Tuning a minibinder against peptidase C39

The starting design was a helical minibinder of 67 residues, modelled with its third helix lying across a patch of helices and loops on peptidase C39 from Betaproteobacteria.

Target: MRGLAFGFLAVWLGAQAQPVRSLLEIRQEGVVIQQWDTSCGAAALATVLTYALGDPVSEKAAAQGMLRRTDPLKVKVRGGFSLLDMKRYAVSRGFVTEGFRNLSTDELFAMKMPIVPVEEYGNAHFVVVRGLREGRVDLADPAFGNRRVPLERFMKVWKDGIGFAITRPAS

Starting binder: DPDKPYDRGMAYMKRTGLKVDEDEAYRFFQEYKRRHPNATLDELEDFMYLLILYYINGGKNAEMLFQ

The two are predicted to dock like this:
Amino acid sequence: MRGLAFGFLAVWLGAQAQPVRSLLEIRQEGVVIQQWDTSCGAAALATVLTYALGDPVSEKAAAQGMLRRTDPLKVKVRGGFSLLDMKRYAVSRGFVTEGFRNLSTDELFAMKMPIVPVEEYGNAHFVVVRGLREGRVDLADPAFGNRRVPLERFMKVWKDGIGFAITRPAS
Amino acid sequence: DPDKPYDRGMAYMKRTGLKVDEDEAYRFFQEYKRRHPNATLDELEDFMYLLILYYINGGKNAEMLFQ
């Protein structure tokens, strides 16, 4: 460590303490991890509001906000929150939302951190798309953290070409 | 009345047929109030929404209720 010889008694004065970052911390950086099976939509919404839009929202706060604005019985029967539930809460926080179906991959990857439904082995889930690099889709996944999947695999699980965008209003 | 959010939340859960351990629900609400003696009626209502979601998930992972 440079600079510690000229009067600083410890590396700590001229250098940062370098905390050991676990693989788990790296995998979860910038993504809100769901705590309940039915709360992936709340975690996905919290991820976008917090990290794409600079509006810090926990999974807990997003879930509570959606439950104030939707019938909890619908959440139970459906097995989770819907894009409409996410819209109602995001709009209540002052954001603009747009929902799309039958998006092409070019259209999807032009969007900033869209929320998309995926379905795998009969299990419906929401993930946030960060982008496409070298044939792989970068996902912020509430269940597994940051992960990259081959585009071809993503296309097999991406439900109905659906994308949900949240943006700041003009001005 | 600080017990009104509890009564409304329990009435909702009973009306909708949600499976609820009523003794547990009461203990959790009282524990939340003990931890948050200055909780507003809105904060108590928000706790009841979270409790509803807890029972929707089968009454598992109670840690989220008190974090």
């Amino acid at each position: 460590m440079r600079g510690l010889a000229f009067g600083f008694l410890a590396v700590w004065l001229g250098a940062q303490a370098q905390p050991v970052r676990s693989l788990l911390e790296i995998r979860q950086e910038g993504v809100v991890i769901q705590q309940w099976d039915t709360s992936c939509g709340a975690a996905a919404l919290a991820t976008v509001l917090t990290y794409a839009l600079g509006d810090p929202v926990s999974e807990k706060a997003a879930a509570q906000g959606m439950l104030r604005r939707t019938d909890p019985l619908k959440v139970k029967v459906r097995g989770g929150f819907s894009l409409l539930d996410m819209k109602r809460y995001a709009v209540s926080r002052g954001f603009v939302t747009e929902g799309f179906r039958n998006l092409s991959t070019d259209e999807l990857f032009a969007m900033k951190m869209p929320i998309v439904p995926v379905e795998e082995y009969g299990n419906a889930h929401f993930v946030v798309v960060r982008g496409l690099r070298e044939g792989r889709v970068d996902l912020a996944d509430p269940a597994f953290g940051n992960r990259r999947v081959p585009l071809e695999r993503f296309m097999k699980v991406w439900k109905d070409g659906i994308g949900f965008a949240i943006t700041r209003p003009a001005s | 009345d600080p017990d009104k959010p509890y009564d409304r939340g329990m009435a909702y859960m009973k009306r909708t047929g949600l499976k609820v351990d009523e003794d547990e629900a009461y203990r959790f609400f009282q524990e939340y109030k003990r931890r948050h003696p200055n909780a507003t009626l809105d904060e108590l209502e928000d706790f009841m929404y979270l409790l509803i979601l807890y029972y929707i998930n089968g009454g598992k992972n109670a840690e989220m209720l008190f974090q």

Along that helix, the binder's Glu45 and Asp46 formed salt bridges with the target's Arg68, Leu53 nestled against the target's Trp36, Leu67 and Phe81, and Asn57 hydrogen-bonded to the target loop at Asp37 and Thr38. The binder's tail ran past the target's Trp36 and Lys60, while its first helix reached the target's Pro72.

Every structure and outcome here was computed, and no affinity was measured. Each mutant carried replacements in the binder and was compared with the incumbent, the best design up to that point.

1. The first mutant combined Y12F, Y49F and N61F. Tyr12 had hydrogen-bonded to the target's Asp71 and Leu73, Tyr49 had rested on its Leu67 and Arg68, and Asn61 had bonded to its backbone at Gln35 and Trp36. With these in place, predicted binding fell. Phe49 kept its packing, but Phe12 and Phe61 lost their hydrogen bonds, and Phe61 only grazed the target's Trp36. Trading polar contacts for so little may have been the cost.

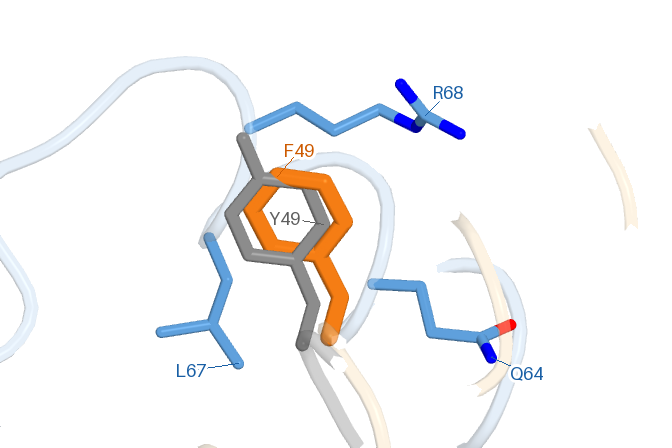
Y49F beside the target's Gln64, Leu67 and Arg68, with the old side chain gray, the new one orange and target residues blue. Throughout, dashed lines are the polar contacts of just the one model drawn; the description keeps to bonds found in a majority of the models.

2. I52V, Y54W and I56K altered the third helix, where both isoleucines had touched the target's Pro72, Ile56 also its Lys76, and Tyr54 its Trp36. The modelled grip loosened sharply, and no reliable pose emerged. A lysine placed near the target's Lys76 might have been repelled, though the three replacements could not be separated.

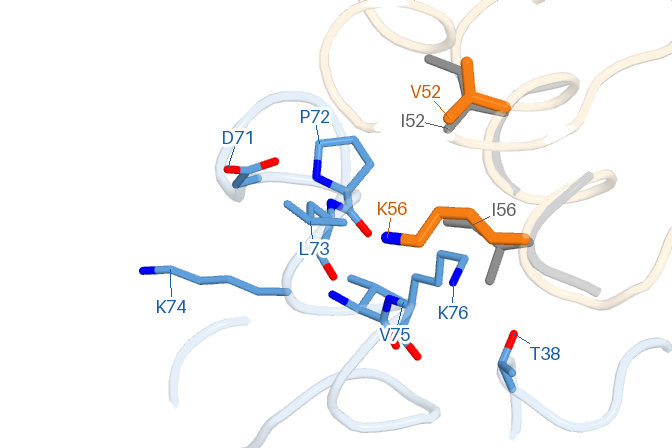
I56K and I52V laid onto the earlier design's pose, near the target's Pro72, Val75 and Lys76.

3. D42Y, E45K and N57F replaced two acidic partners of the target's Arg68 and the asparagine bonded to its Asp37 and Thr38. This binder likely ranked far below the incumbent, and it could not be placed with confidence. Reversing a charge beside arginine and removing an amide's hydrogen bonds were both plausible causes.

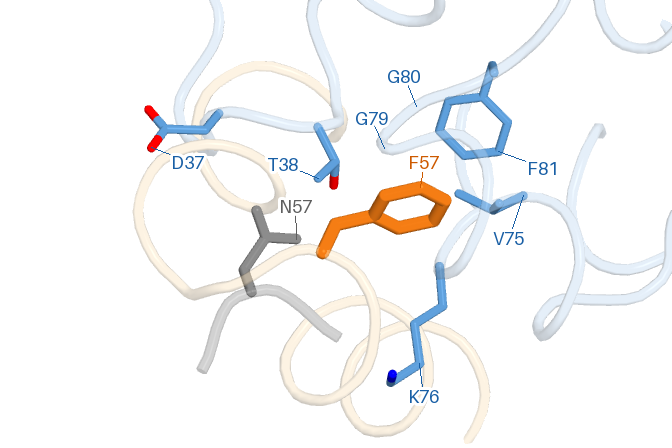
N57F laid onto the earlier design's pose, near the target's Asp37, Thr38 and Phe81.

4. N61Y alone changed the loop residue bonded to the target's backbone at Gln35 and Trp36. It was predicted to leave a poorer binder. Tyr61 leaned on the target's Trp36 but made neither bond, and the binder's Tyr12 and Tyr54 also lost contacts. A small amide apparently suited this spot better than a ring.

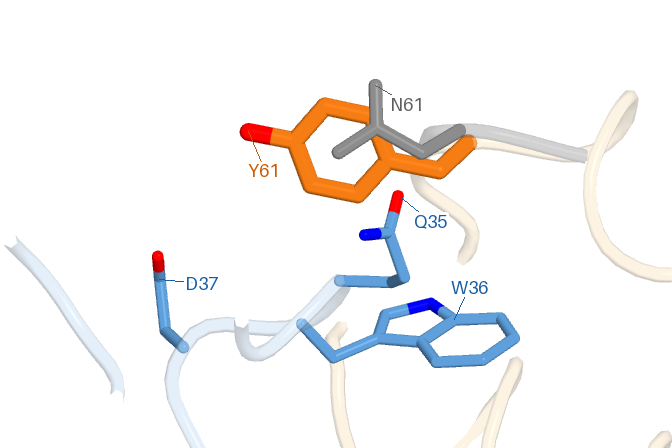
N61Y beside the target's Gln35, Trp36 and Asp37.

5. L53M, Y54M and M64Y changed residues that all touched the target's Trp36. Leu53 had also met its Leu67 and Phe81, and Met64 its Gln35, Glu59 and Lys60. Predicted binding rose greatly, and this mutant became the incumbent. Met53 reached further, to the target's Ser39, Met54 stayed on its Trp36, and Tyr64 added hydrogen bonds to its Glu59 and Lys60. Flexible methionines and a ring with a polar tip probably fitted more snugly, although the credit belonged to the trio. The binder's Tyr12 lost its hydrogen bonds along the way.

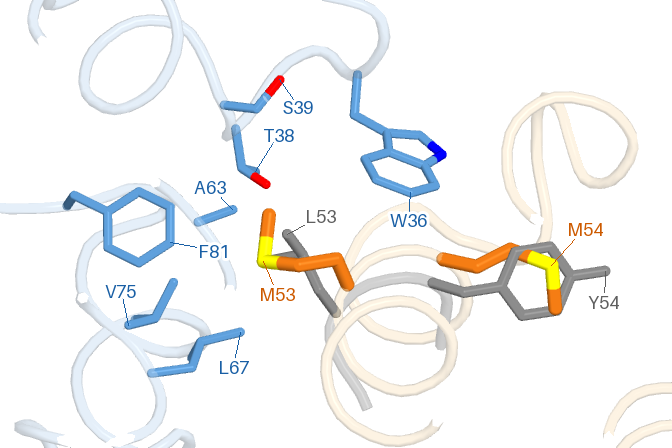
L53M and Y54M among the target's Trp36, Ser39, Leu67 and Phe81.

6. Next came T16L, M54Y and Y64Q. Thr16 had sat against the target's Pro72, Leu73 and Lys76, Met54 against its Trp36, and Tyr64 between its Trp36 and Glu59. The computed grip slackened a great deal. Leu16 and Tyr54 kept the same partners, but Gln64, while bonding to the target's Gln35, gave up its Glu59 and Lys60. That suggested the tyrosine at 64 had been doing useful work.

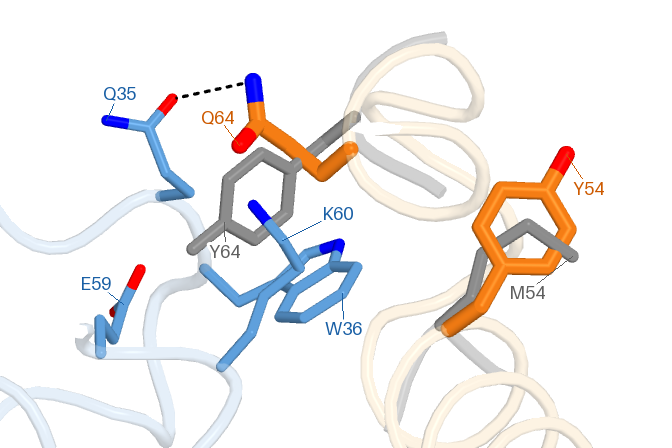
Y64Q and M54Y near the target's Gln35, Trp36, Glu59 and Lys60.

7. T16A, Y49W and Y64R changed the threonine on the target's Pro72, the tyrosine across its Gln64, Leu67 and Arg68, and the tyrosine bonded to its Glu59. The mutant was predicted to rank well below the incumbent, with no trustworthy pose. Tryptophan may have been too bulky, or arginine unwelcome beside the target's Lys60.

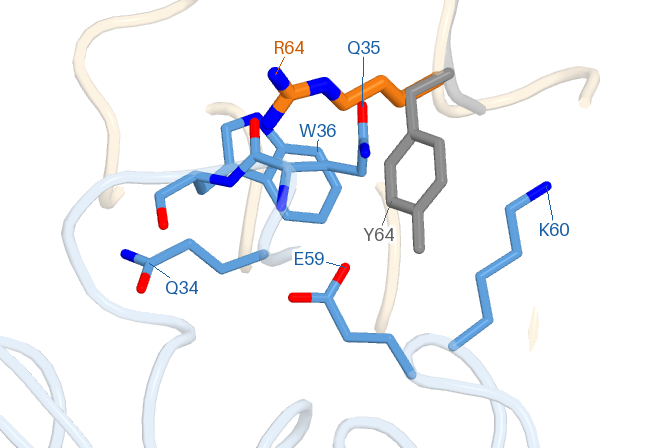
Y64R laid onto the earlier design's pose, near the target's Trp36, Glu59 and Lys60.

8. Y12K replaced a first-helix tyrosine that by now had no steady contact with the target. It was predicted to make a better binder and was carried forward into the new incumbent. Lys12 had no steady partner either, and the binder's Glu45 stopped packing against the target's Arg68, so the contacts did not explain the gain.

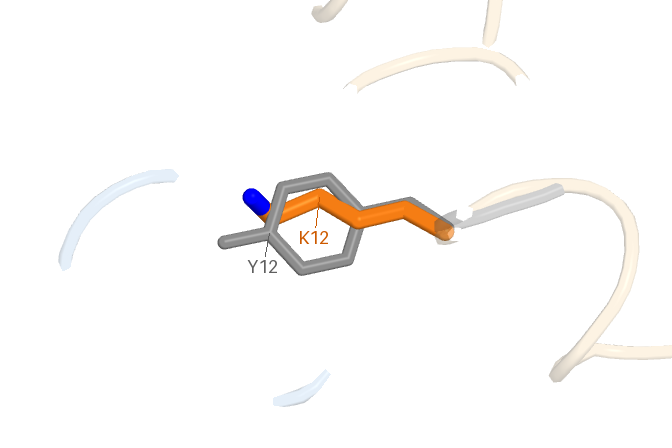
Y12K, with no target residue close enough to be drawn.

9. L50M, N57R and L65I came together. Leu50 had touched the target's Lys60 and Gln64, Asn57 had bonded to its Asp37 and Thr38, and Leu65 had covered its Trp36. Predicted binding dropped steeply. Met50 gained the target's Trp36, but Ile65 slipped off it and Arg57 made none of the asparagine's hydrogen bonds. Arginine was probably too long to meet that loop in the same way.

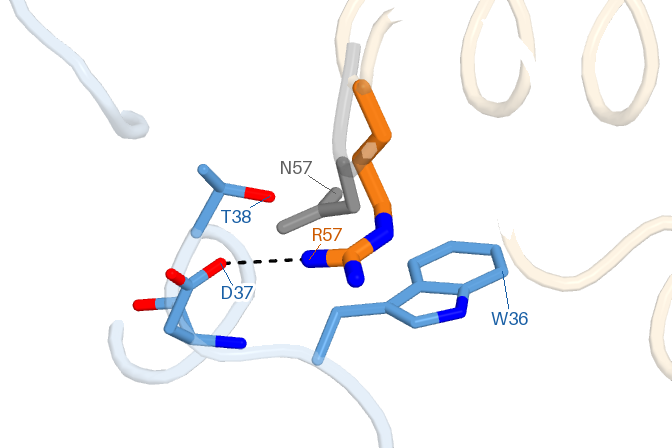
N57R beside the target's Trp36, Asp37 and Thr38.

10. L18I, N57M and Q67A changed the leucine on the target's Lys76, the asparagine at its Thr38, and the glutamine whose backbone bonded to its Lys60. The modelled hold weakened greatly. Ala67 kept the backbone bond, Ile18 shifted to the target's Pro72, and the binder's Thr16 lost its contacts. Met57 packed where asparagine had but made no hydrogen bonds, hinting that filling the space was not enough.

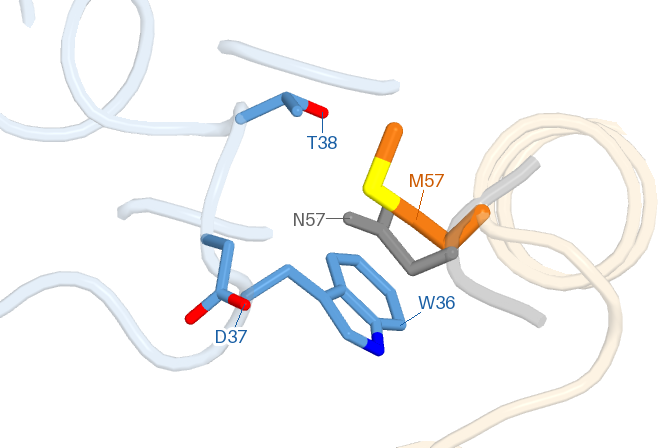
N57M beside the target's Trp36, Asp37 and Thr38.

11. D42E, L50V and M53F altered the third helix where it met the target's Arg68, its Lys60 and Gln64, and its hollow between Trp36 and Phe81, respectively. This binder likely ranked far below the incumbent. Glu42 and Val50 kept their predecessors' partners, and Phe53 added the target's Thr38 and Ala63, yet the binder's Tyr49, Ile56 and Leu65 each lost a contact. The rigid ring may have crowded the hollow and displaced its neighbours.

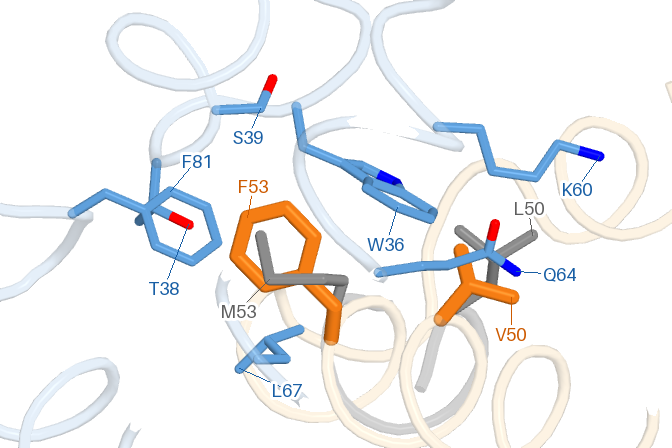
M53F and L50V among the target's Trp36, Lys60, Gln64, Leu67 and Phe81.

12. In L18D, F47S and K60M, the old residues had respectively packed against the target's Lys76, brushed its Gln64, and made a backbone bond to its Trp36. The set was predicted to leave a much poorer binder. Asp18 formed a salt bridge with the target's Lys76, but Met60 lost the backbone bond and Asn57 let go of the target's Asp37. Ser47 still hardly met the target, though removing a large hydrophobic side chain could have unsettled the binder's own fold.

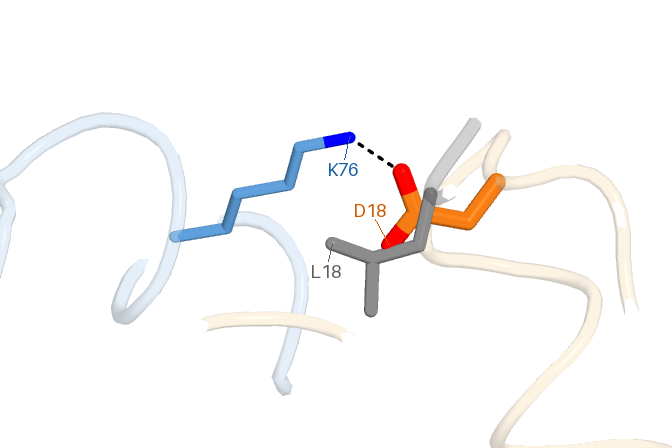
L18D beside the target's Lys76.

13. Y49M, N57Q and K60R changed the tyrosine over the target's Leu67 and Arg68 and two residues bonded to its loop from Trp36 to Thr38. Computed binding fell a long way. Met49 and Arg60 preserved the old contacts, while Gln57 kept the bond to the target's Asp37 but lost those to its Thr38. Even one extra methylene seemed to put the amide out of register.

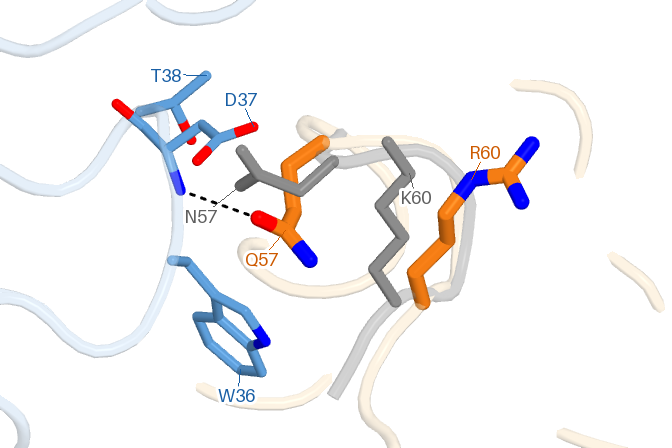
N57Q and K60R near the target's Trp36, Asp37 and Thr38.

14. D42N removed the charge from a residue whose backbone bonded to the target's Arg68. The predicted grip neither tightened nor loosened, and the incumbent stayed. Asn42 made the same bond, which presumably did not depend on an acidic side chain.

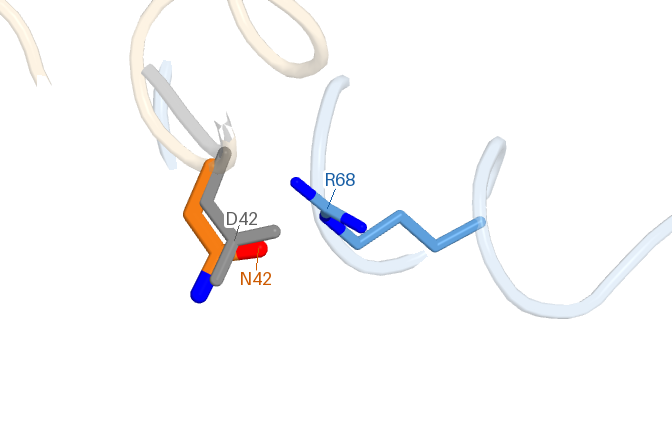
D42N beside the target's Arg68.

15. L50Y, Y64H and L65F replaced the leucine on the target's Lys60 and Gln64 and two tail residues on its Trp36. The mutant was expected to rank far beneath the incumbent. Tyr50 swapped the target's Gln64 for its Trp36, and neither His64 nor Phe65 kept a steady contact. The tail appeared to have come away, perhaps because the new rings did not fit together around the tryptophan.

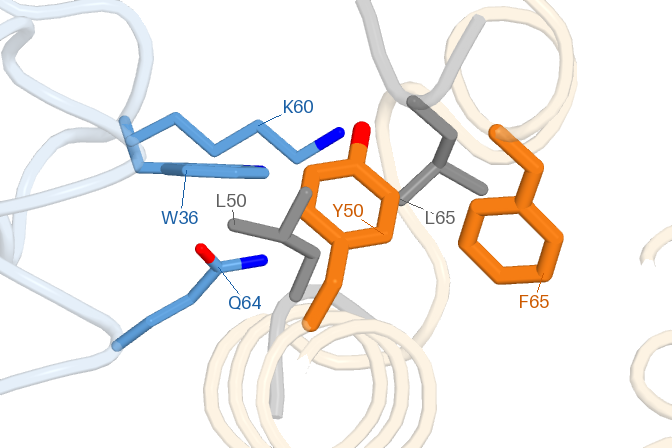
L50Y and L65F near the target's Trp36, Lys60 and Gln64.

16. Y49D, N61Q and F66M followed. Tyr49 had spanned the target's Gln64, Leu67 and Arg68, Asn61 had bonded to its Gln35 backbone, and Phe66 had skimmed its Lys60. The prediction was a far weaker binder. Asp49 touched only the target's Leu67 and formed no salt bridge with its Arg68. Gln61 traded the hydrogen bond for packing on the target's Trp36, and Met66 had no steady partner. Lost coverage and lost bonding could both have contributed.

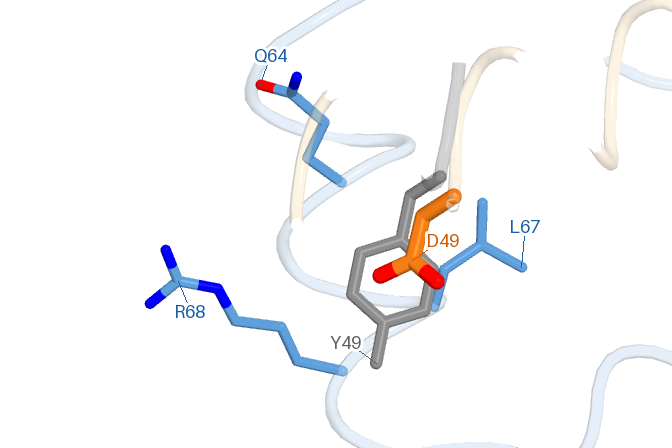
Y49D beside the target's Gln64, Leu67 and Arg68.

17. I56L changed the shape of the side chain resting on the target's Val75 and Lys76. Predicted binding stayed about level, and the replacement was not kept. Leu56 touched the same residues, suggesting that either branched hydrocarbon could serve.

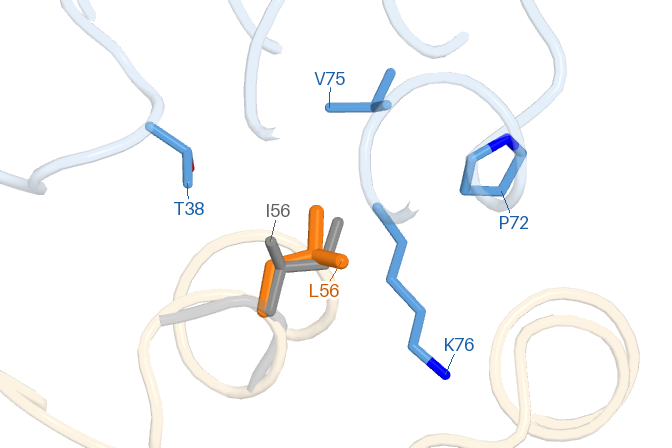
I56L near the target's Pro72, Val75 and Lys76.

18. L65M replaced the tail leucine lying on the target's Trp36. The modelled grip was essentially unchanged, so the incumbent stood. Met65 covered the same ring, as might be expected from a flexible hydrophobic side chain of similar size.

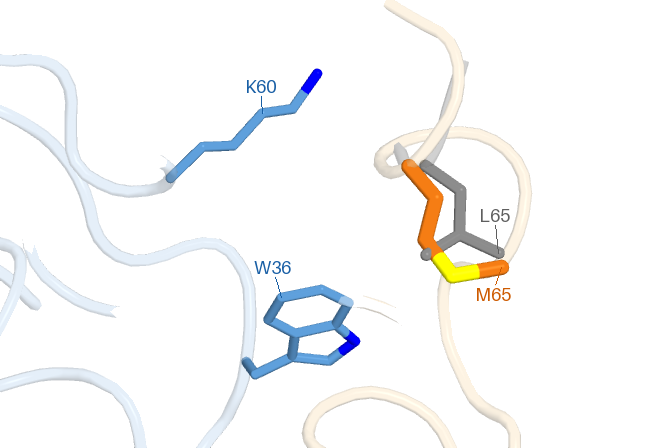
L65M near the target's Trp36 and Lys60.

The best design overall was mutant 8, carrying Y12K, L53M, Y54M and M64Y. It was predicted to bind far better than the start, with a confidently modelled interface.

Final binder: DPDKPYDRGMAKMKRTGLKVDEDEAYRFFQEYKRRHPNATLDELEDFMYLLIMMYINGGKNAEYLFQ

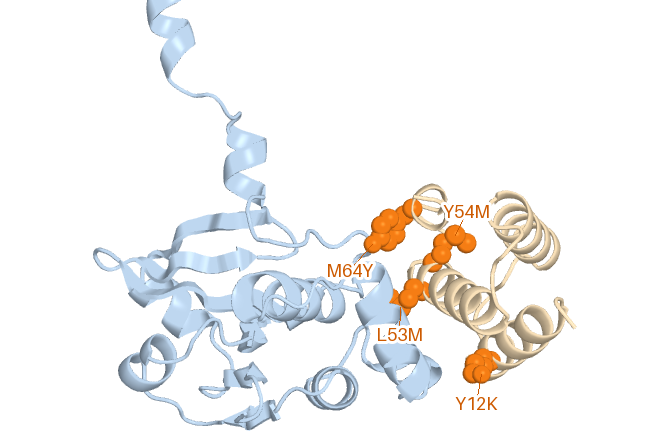
The final complex, with the target pale blue, the binder pale orange and side chains that differ from the start as orange spheres.

For this target, the predictions favored surrounding its Trp36 with hydrophobic side chains: methionines at binder positions 53 and 54, leucine or methionine at 65, and a tyrosine at 64 that could also bond to the target's Glu59. They favored asparagine at 57 and 61 for hydrogen bonds to the target loop from Gln35 to Thr38. Further along, the best design kept Asp46 paired with the target's Arg68, Tyr49 over its Leu67 and Leu50 against its Lys60 and Gln64. Binder position 56 accepted isoleucine or leucine, 42 accepted aspartate or asparagine, and 12 did better with lysine than tyrosine.

The predictions disfavored tyrosine at binder position 61 and every mutant that replaced Asn57 or Tyr64, introduced phenylalanine at 53, or put lysine at 45 or 56 near the target's positive charges. Only the first of those warnings came from a lone replacement, so the rest remained inferences from combinations.